Designing a nanobody against an ictacalcin-like protein

The target is an ictacalcin-like protein from Clupeocephala, possibly a single domain of it: MSLMSAMATLIKIFDDYAGKDGDASTLSNSEVKALLKKEFGAKCETASEKAQCDKMFADLDANGDGKVDFTEFVTLVAALTSLIKGSM

The starting nanobody, numbered sequentially along its chain: EVQLQASGGGLVQAGGSLRLSCAASRSISEVIRAGWYRQAPGKQRELVASIIPFGIKIYPDSVKGRFAISRDNAENTVYLQMNSLKPEDTAVYYCNTRDRSGNDFWGQGTQVTVSS

Predicted structure:
């Protein structure tokens, strides 16, 4: 596996989820949750889980427009990757 | 300071199940990681299960599909459900939490022994 291959996969995953609600350059709140659920097994179903997910989405959505662009998505992936690495 | 108390270990036949509990002395709602590790005699401590934000769970291949980590913030407790136990699962099991400042807290171990 190469680093270029890993980055290409990251781009492809973002593109696969982006734009289902009509904006192909960003992820909506629901698209981010779908991505996290599918790719990471994340849970955003109970009231407590939804609150945590909404807080994280709000932190990523720096301009408050309800959308997450590719750069913000990569920031999330980096944070999660750091936590996963720290478990090992 | 967080104190962690692990319990639920014991002797079990191969193929059996155990549930470990890790009770915390303070709220765990703000920890960024909670996990279970194990150490067999003469071996290094290894990850068994971890839970990070969004409820994302991490398992090594050796236990994936057999073990399940969960946490209950209202009870300040982290659980490890262990199914289909094998003799190679025999070890002292430790729970761990990490706070937002990066401090790790470890519980006392609980012995799990799986006999054939």
């Amino acid at each position: 596996m190469s680093l270029m291959s890993a980055m290409a996969t990251l781009i492809k995953i973002f593109d696969d989820y982006a734009g289902k609600d009509g904006d192909a350059s960003t992820l909506s709140n629901s698209e981010v949750k779908a991505l996290l659920k599918k790719e990471f097994g994340a849970k955003c179903e109970t009231a407590s889980e939804k609150a945590q997910c909404d807080k994280m989405f709000a932190d990523l959505d720096a301009n408050g427009d309800g959308k997450v662009d590719f750069t913000e998505f990569v920031t999330l992936v980096a944070a999660l990757t750091s936590l996963i690495k720290g478990s090992m | 300071e967080v104190q962690l108390q692990a319990s639920g270990g014991g002797l079990v036949q191969a193929g059996g199940s155990l549930r470990l509990s890790c009770a915390a002395s303070r709220s765990i709602s703000e920890v960024i990681r909670a996990g279970w590790y194990r150490q067999a005699p003469g071996k290094q401590r290894e990850l068994v299960a971890s839970i990070i934000p969004f409820g994302i769970k991490i398992y090594p291949d050796s236990v994936k599909g057999r073990f399940a980590i969960s946490r209950d913030n209202a009870e300040n407790t982290v659980y490890l459900q262990m199914n289909s136990l094998k003799p190679e699962d025999t070890a002292v099991y430790y729970c761990n939490t990490r706070d937002r400042s990066g401090n790790d807290f470890w519980g006392q171990g609980t012995q799990v022994t799986v006999s054939s």

Every structure and binding effect described here is computed, not measured.

The nanobody's Ile56, in CDR2, rests against the target's Phe40, Ala42 and Leu80. How does tryptophan in its place affect recognition? Predicted recognition suffers badly. The variant finds no reliable binding position, probably because the large ring does not fit.

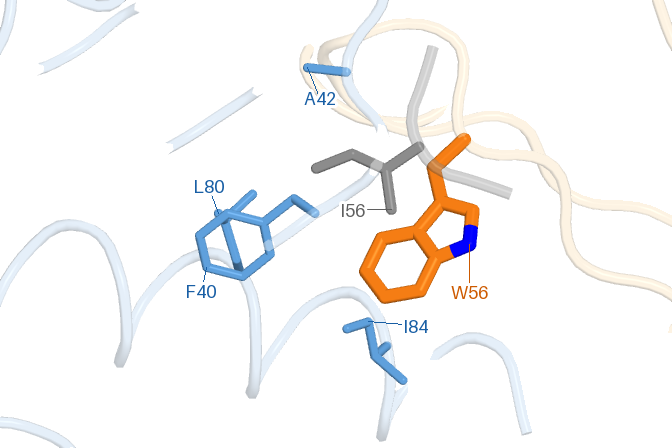
Tryptophan in place of Ile56 near Phe40, Ala42 and Leu80, with the old side chain gray, the new one orange and target residues blue. Here and below, any dashes link polar atoms that lie close in one sampled model; only those that persist from model to model count as bonds in the text.

Arg33, in CDR1, hydrogen-bonds to the target's Gly86 backbone and leans on Ser87. Is complex formation favoured by asparagine here? Predicted formation is about unchanged. Asparagine only grazes the target's Leu83 and Ser87, so that hydrogen bond seems dispensable.

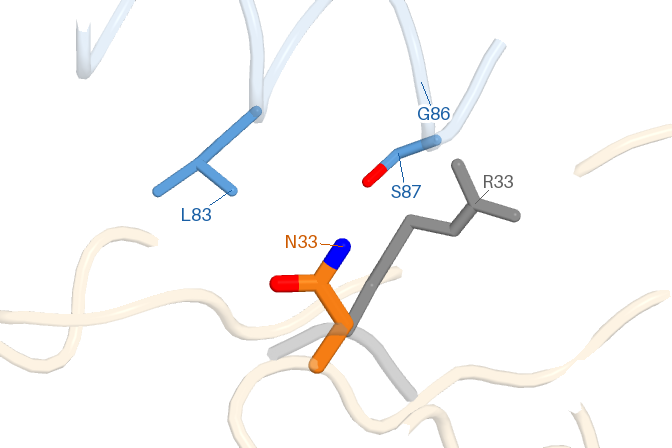
Asparagine in place of Arg33, near the target's Leu83, Gly86 and Ser87.

Arg98, in CDR3, makes no steady target contact. What does lysine in its place do? It boosts predicted binding, and this variant becomes the baseline. Lysine merely brushes the target's Leu83, while Arg33 settles against Gly86. These small changes do not clearly explain the gain.

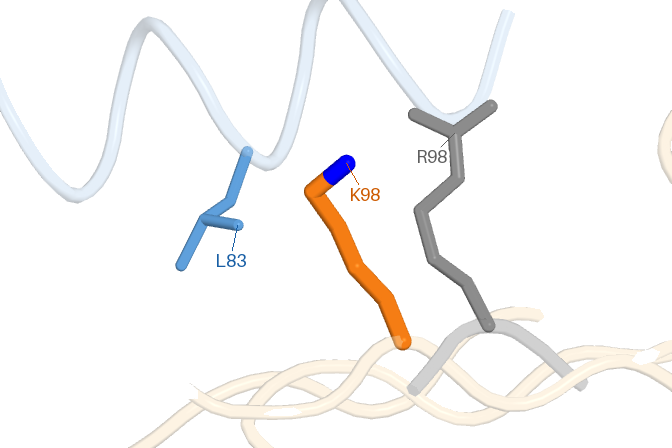
Lysine in place of Arg98, near the target's Leu83.

Pro53, in CDR2, touches the target's Met56 and Leu83. How does isoleucine here affect recognition? Modelled recognition improves, and the swap is kept. Isoleucine holds both contacts and adds the target's Leu80, although neighbouring Ile52 loses Ile84. The branched side chain probably fills this hydrophobic patch better than proline's compact ring.

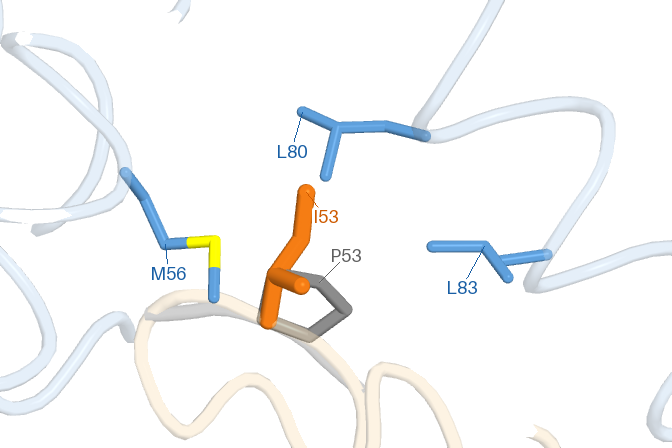
Isoleucine in place of Pro53, beside the target's Met56, Leu80 and Leu83.

Phe54, next along CDR2, nestles among the target's Leu36, Cys53, Met56, Leu76 and Leu80, and its backbone hydrogen-bonds to that of Lys43. Is complex formation favoured by leucine instead? The prediction disfavours it. Leucine keeps the backbone bond and picks up Gln52 but misses the pocket's leucines, suggesting it is too short. The nanobody's Arg100 also loses its salt bridge to the target's Asp59.

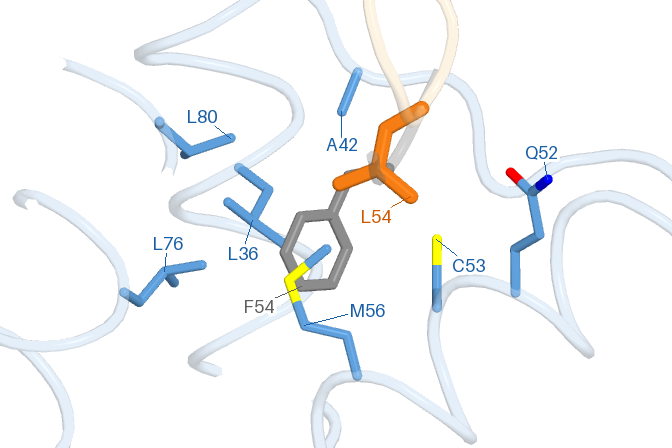
Leucine in place of Phe54, among the target's Leu36, Gln52, Cys53, Met56 and Leu76.

Val31, in CDR1, has no lasting contact with the target. What does tyrosine in its place do? It erodes predicted binding. Tyrosine makes no steady contact either, so the contacts leave this loss unexplained.

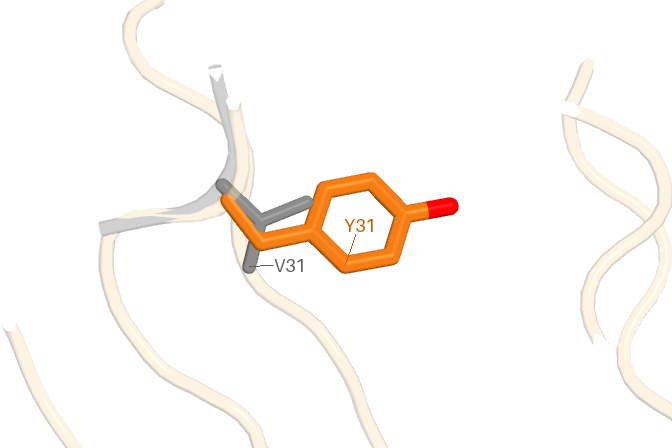
Tyrosine in place of Val31, with no target residue close enough to show.

Glu30, also in CDR1, forms a salt bridge with the target's Lys55. How does aspartate here affect recognition? Predicted recognition looks essentially the same. The shorter acid hardly reaches Lys55, which suggests the bridge contributes little.

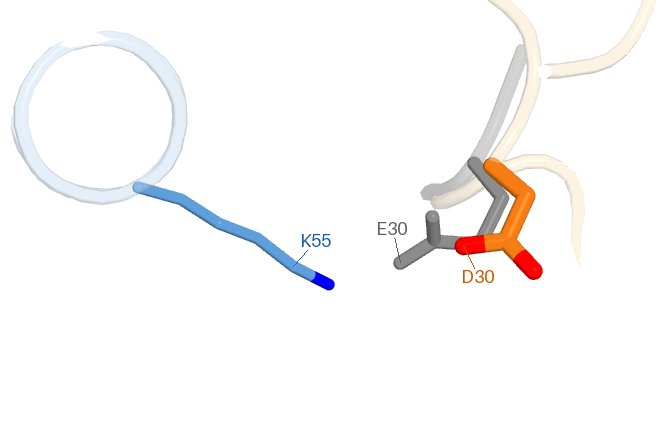
Aspartate in place of Glu30, near the target's Lys55.

Is complex formation favoured by tyrosine in place of Phe54, the ring in the pocket around the target's Leu36, Met56 and Leu76? It is disfavoured in the model. Tyrosine retains most contacts and the backbone bond, though it misses the target's Leu80. Burying a hydroxyl among nonpolar side chains is the likely cost.

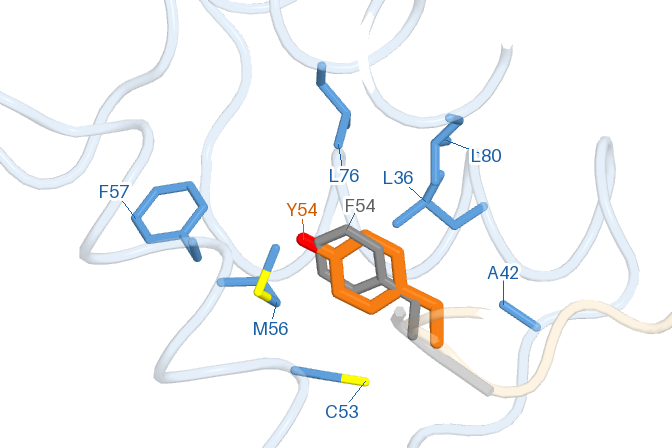
Tyrosine in place of Phe54, among the target's Leu36, Cys53, Met56, Leu76 and Leu80.

Gly55, in CDR2, only skims the target's Gly41 and Lys43. What does histidine in its place do? It boosts predicted binding and joins the baseline. Histidine lies against the target's Glu49 and Gln52, hydrogen-bonding to Gln52 and the Lys43 backbone. A polar ring seems well suited to this polar rim, which glycine left largely unused.

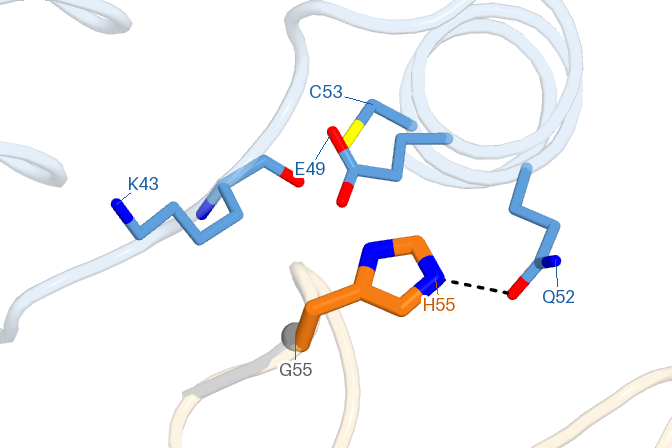
Histidine in place of Gly55, beside the target's Lys43, Glu49 and Gln52.

The nanobody's Ile53 covers the target's Met56, Leu80 and Leu83. How does phenylalanine here affect recognition? Predicted recognition suffers badly. The ring misses Leu83, and contacts shift elsewhere: Phe54 leaves the target's Leu36, while Arg33 and the framework's Tyr37 no longer press against Ser87. The extra bulk probably unsettles the fit.

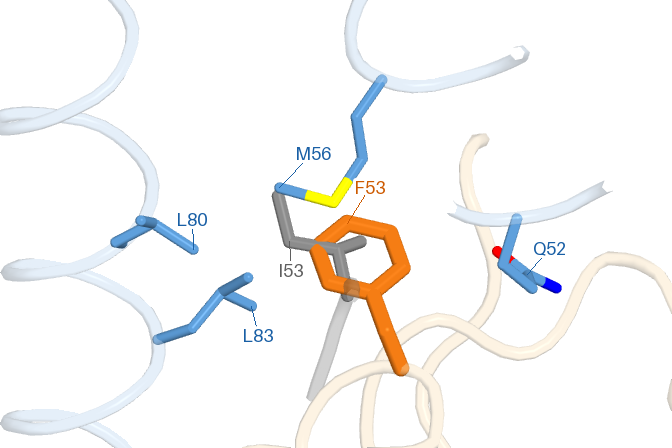
Phenylalanine in place of Ile53, near the target's Met56, Leu80 and Leu83.

With His55 beside it, Phe54 touches the target's Leu36, Cys53, Met56, Phe57 and Leu76. Is complex formation favoured by tyrosine at position 54 on this baseline? It is predicted to be strongly disfavoured. Tyrosine loses the pocket and the Lys43 backbone bond, touching only the target's Gln52. Again, the hydroxyl appears ill-suited to burial here.

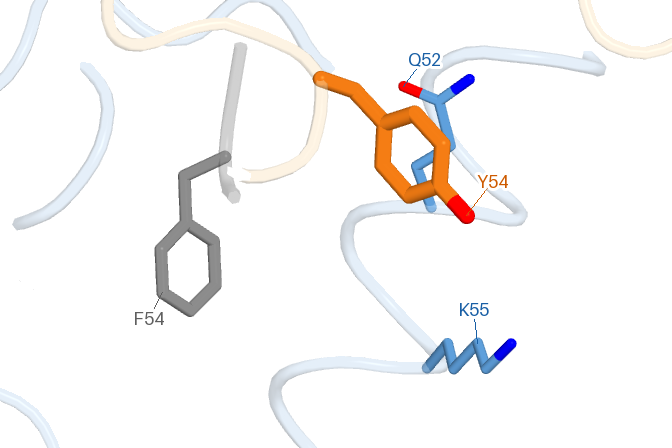
Tyrosine in place of Phe54, with the old binder laid onto the new pose, near the target's Gln52 and Lys55.

Arg33 now lies against the target's Gly86 and Ser87. What does lysine in its place do? It erodes predicted binding. Lysine hydrogen-bonds to the Gly86 backbone, but the nanobody's Tyr37 lets go of Ser87 and its Ile56 loses Leu80. Those indirect losses may be the cost, since preserving the charge is not enough.

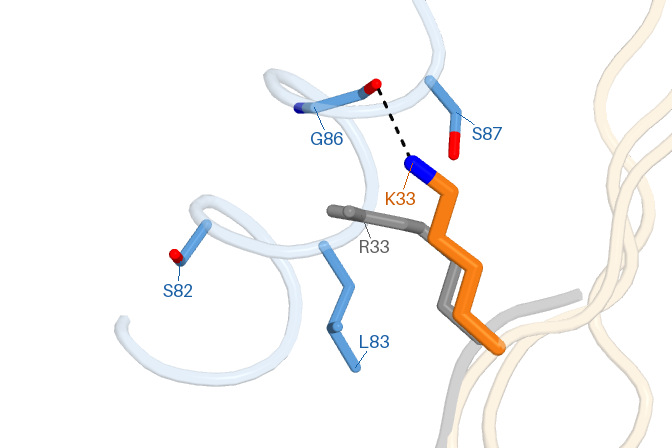
Lysine in place of Arg33, near the target's Leu83, Gly86 and Ser87.

The nanobody's Ile58, at the end of CDR2, meets the target's Ile84. How does leucine here affect recognition? Computed recognition looks essentially the same. Leucine makes the same contact, so the exact branching seems unimportant.

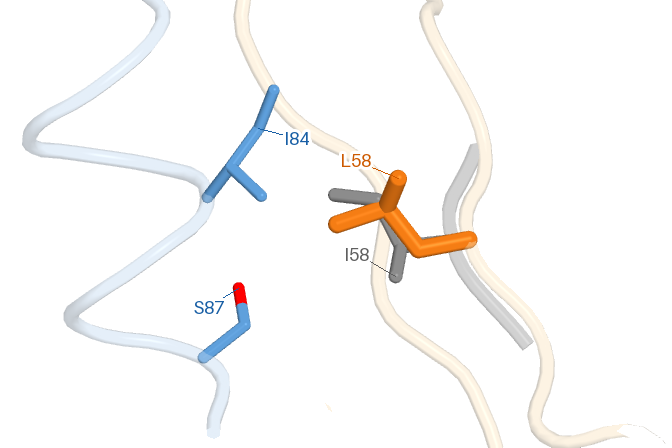
Leucine in place of Ile58, near the target's Ile84 and Ser87.

Is complex formation favoured by arginine in place of Ile56, which still sits against the target's Phe40, Ala42 and Leu80? The prediction strongly disfavours it. No dependable bound arrangement emerges, plausibly because a long, charged side chain is a poor match for this nonpolar spot.

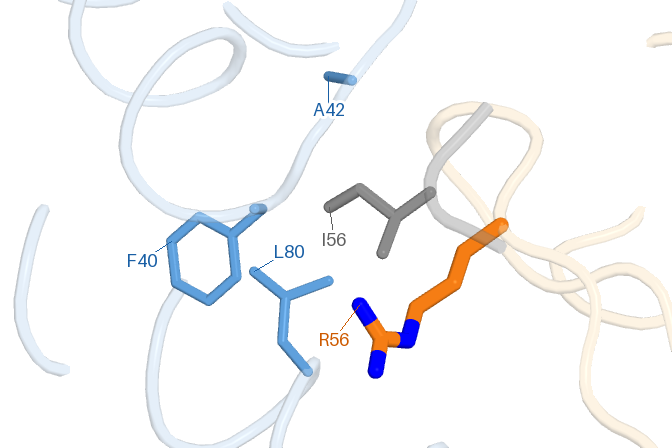
Arginine in place of Ile56, near the target's Phe40, Ala42 and Leu80.

Phe54 still reaches the target's Leu36, Cys53, Met56, Phe57 and Leu76. What does leucine in its place do with His55 present? It erodes predicted binding. Leucine keeps much of the pocket and gains a backbone hydrogen bond to the target's Gln52, but misses Phe57 and Leu76, again suggesting too little reach. The nanobody's Glu30 and Arg100 also lose their salt bridges.

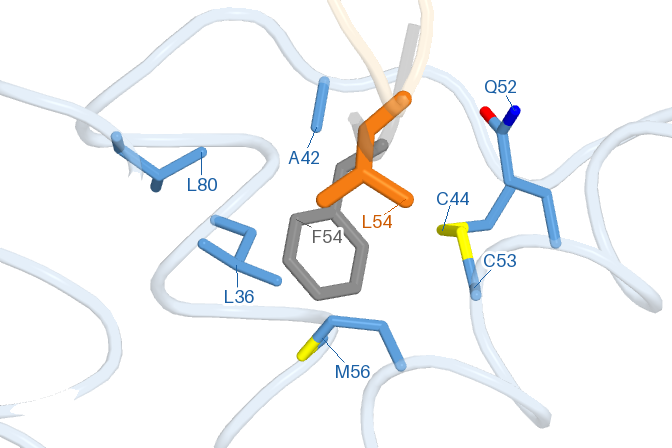
Leucine in place of Phe54, among the target's Leu36, Gln52, Cys53 and Met56.

How is recognition affected by isoleucine in place of Arg33, the residue lying along the target's Gly86 and Ser87? Predicted recognition suffers badly, and the model cannot place the variant with confidence. A branched, nonpolar side chain may clash with this polar helix end, where asparagine was tolerated on the starting design.

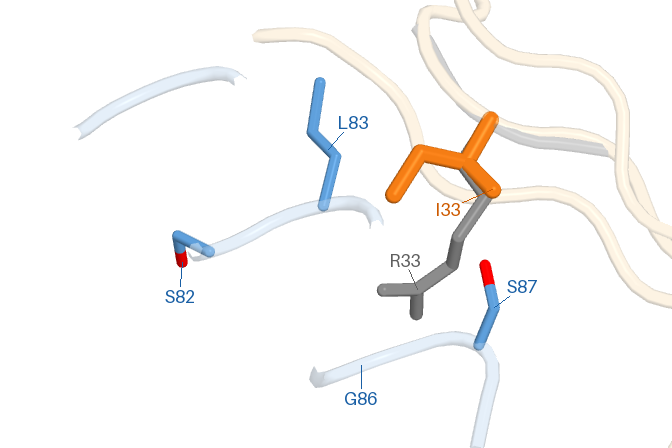
Isoleucine in place of Arg33, with the variant laid onto the earlier design's pose, near the target's Gly86 and Ser87.

Is complex formation favoured by threonine in place of Ile56, with its contacts to the target's Phe40, Ala42 and Leu80? It is strongly disfavoured in the model. Threonine hydrogen-bonds to the Phe40 backbone but gives up the hydrophobic packing. Together with tryptophan and arginine, it suggests that both size and nonpolar character matter here.

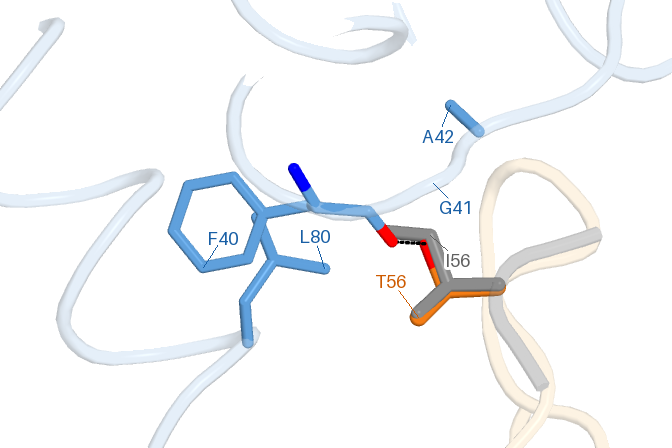
Threonine in place of Ile56, near the target's Phe40, Ala42 and Leu80.

The best design carries lysine in place of Arg98, isoleucine in place of Pro53 and histidine in place of Gly55. It is predicted to bind far better than the starting nanobody, with moderate confidence in the modelled interface.

Its sequence is: EVQLQASGGGLVQAGGSLRLSCAASRSISEVIRAGWYRQAPGKQRELVASIIIFHIKIYPDSVKGRFAISRDNAENTVYLQMNSLKPEDTAVYYCNTKDRSGNDFWGQGTQVTVSS

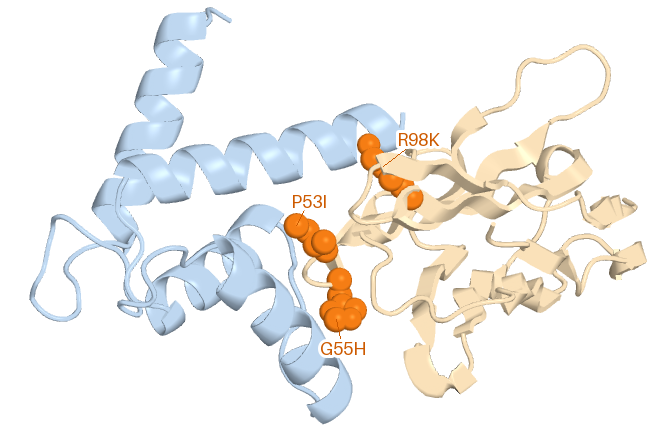
The final complex, with the target pale blue, the nanobody pale orange and the changed side chains as orange spheres.

The predictions favour a binder whose CDR2 fits closely into the target's hydrophobic surface. That means isoleucine at 53 over the target's Met56, Leu80 and Leu83, phenylalanine at 54 in the pocket around Leu36, Phe57 and Leu76, and isoleucine at 56 against Phe40, Ala42 and Leu80. Histidine at 55 adds hydrogen bonds at the polar rim, and either isoleucine or leucine serves at 58.

Outside CDR2, they favour lysine at 98 and keeping Arg33 beside the target's Ser87, which the nanobody's Tyr37, Leu47 and Ser50 also hold. Position 30 accepts either acid. The swaps they argue against are phenylalanine at 53, leucine or tyrosine at 54, bulky, charged or small polar residues at 56, lysine or isoleucine at 33, and tyrosine at 31.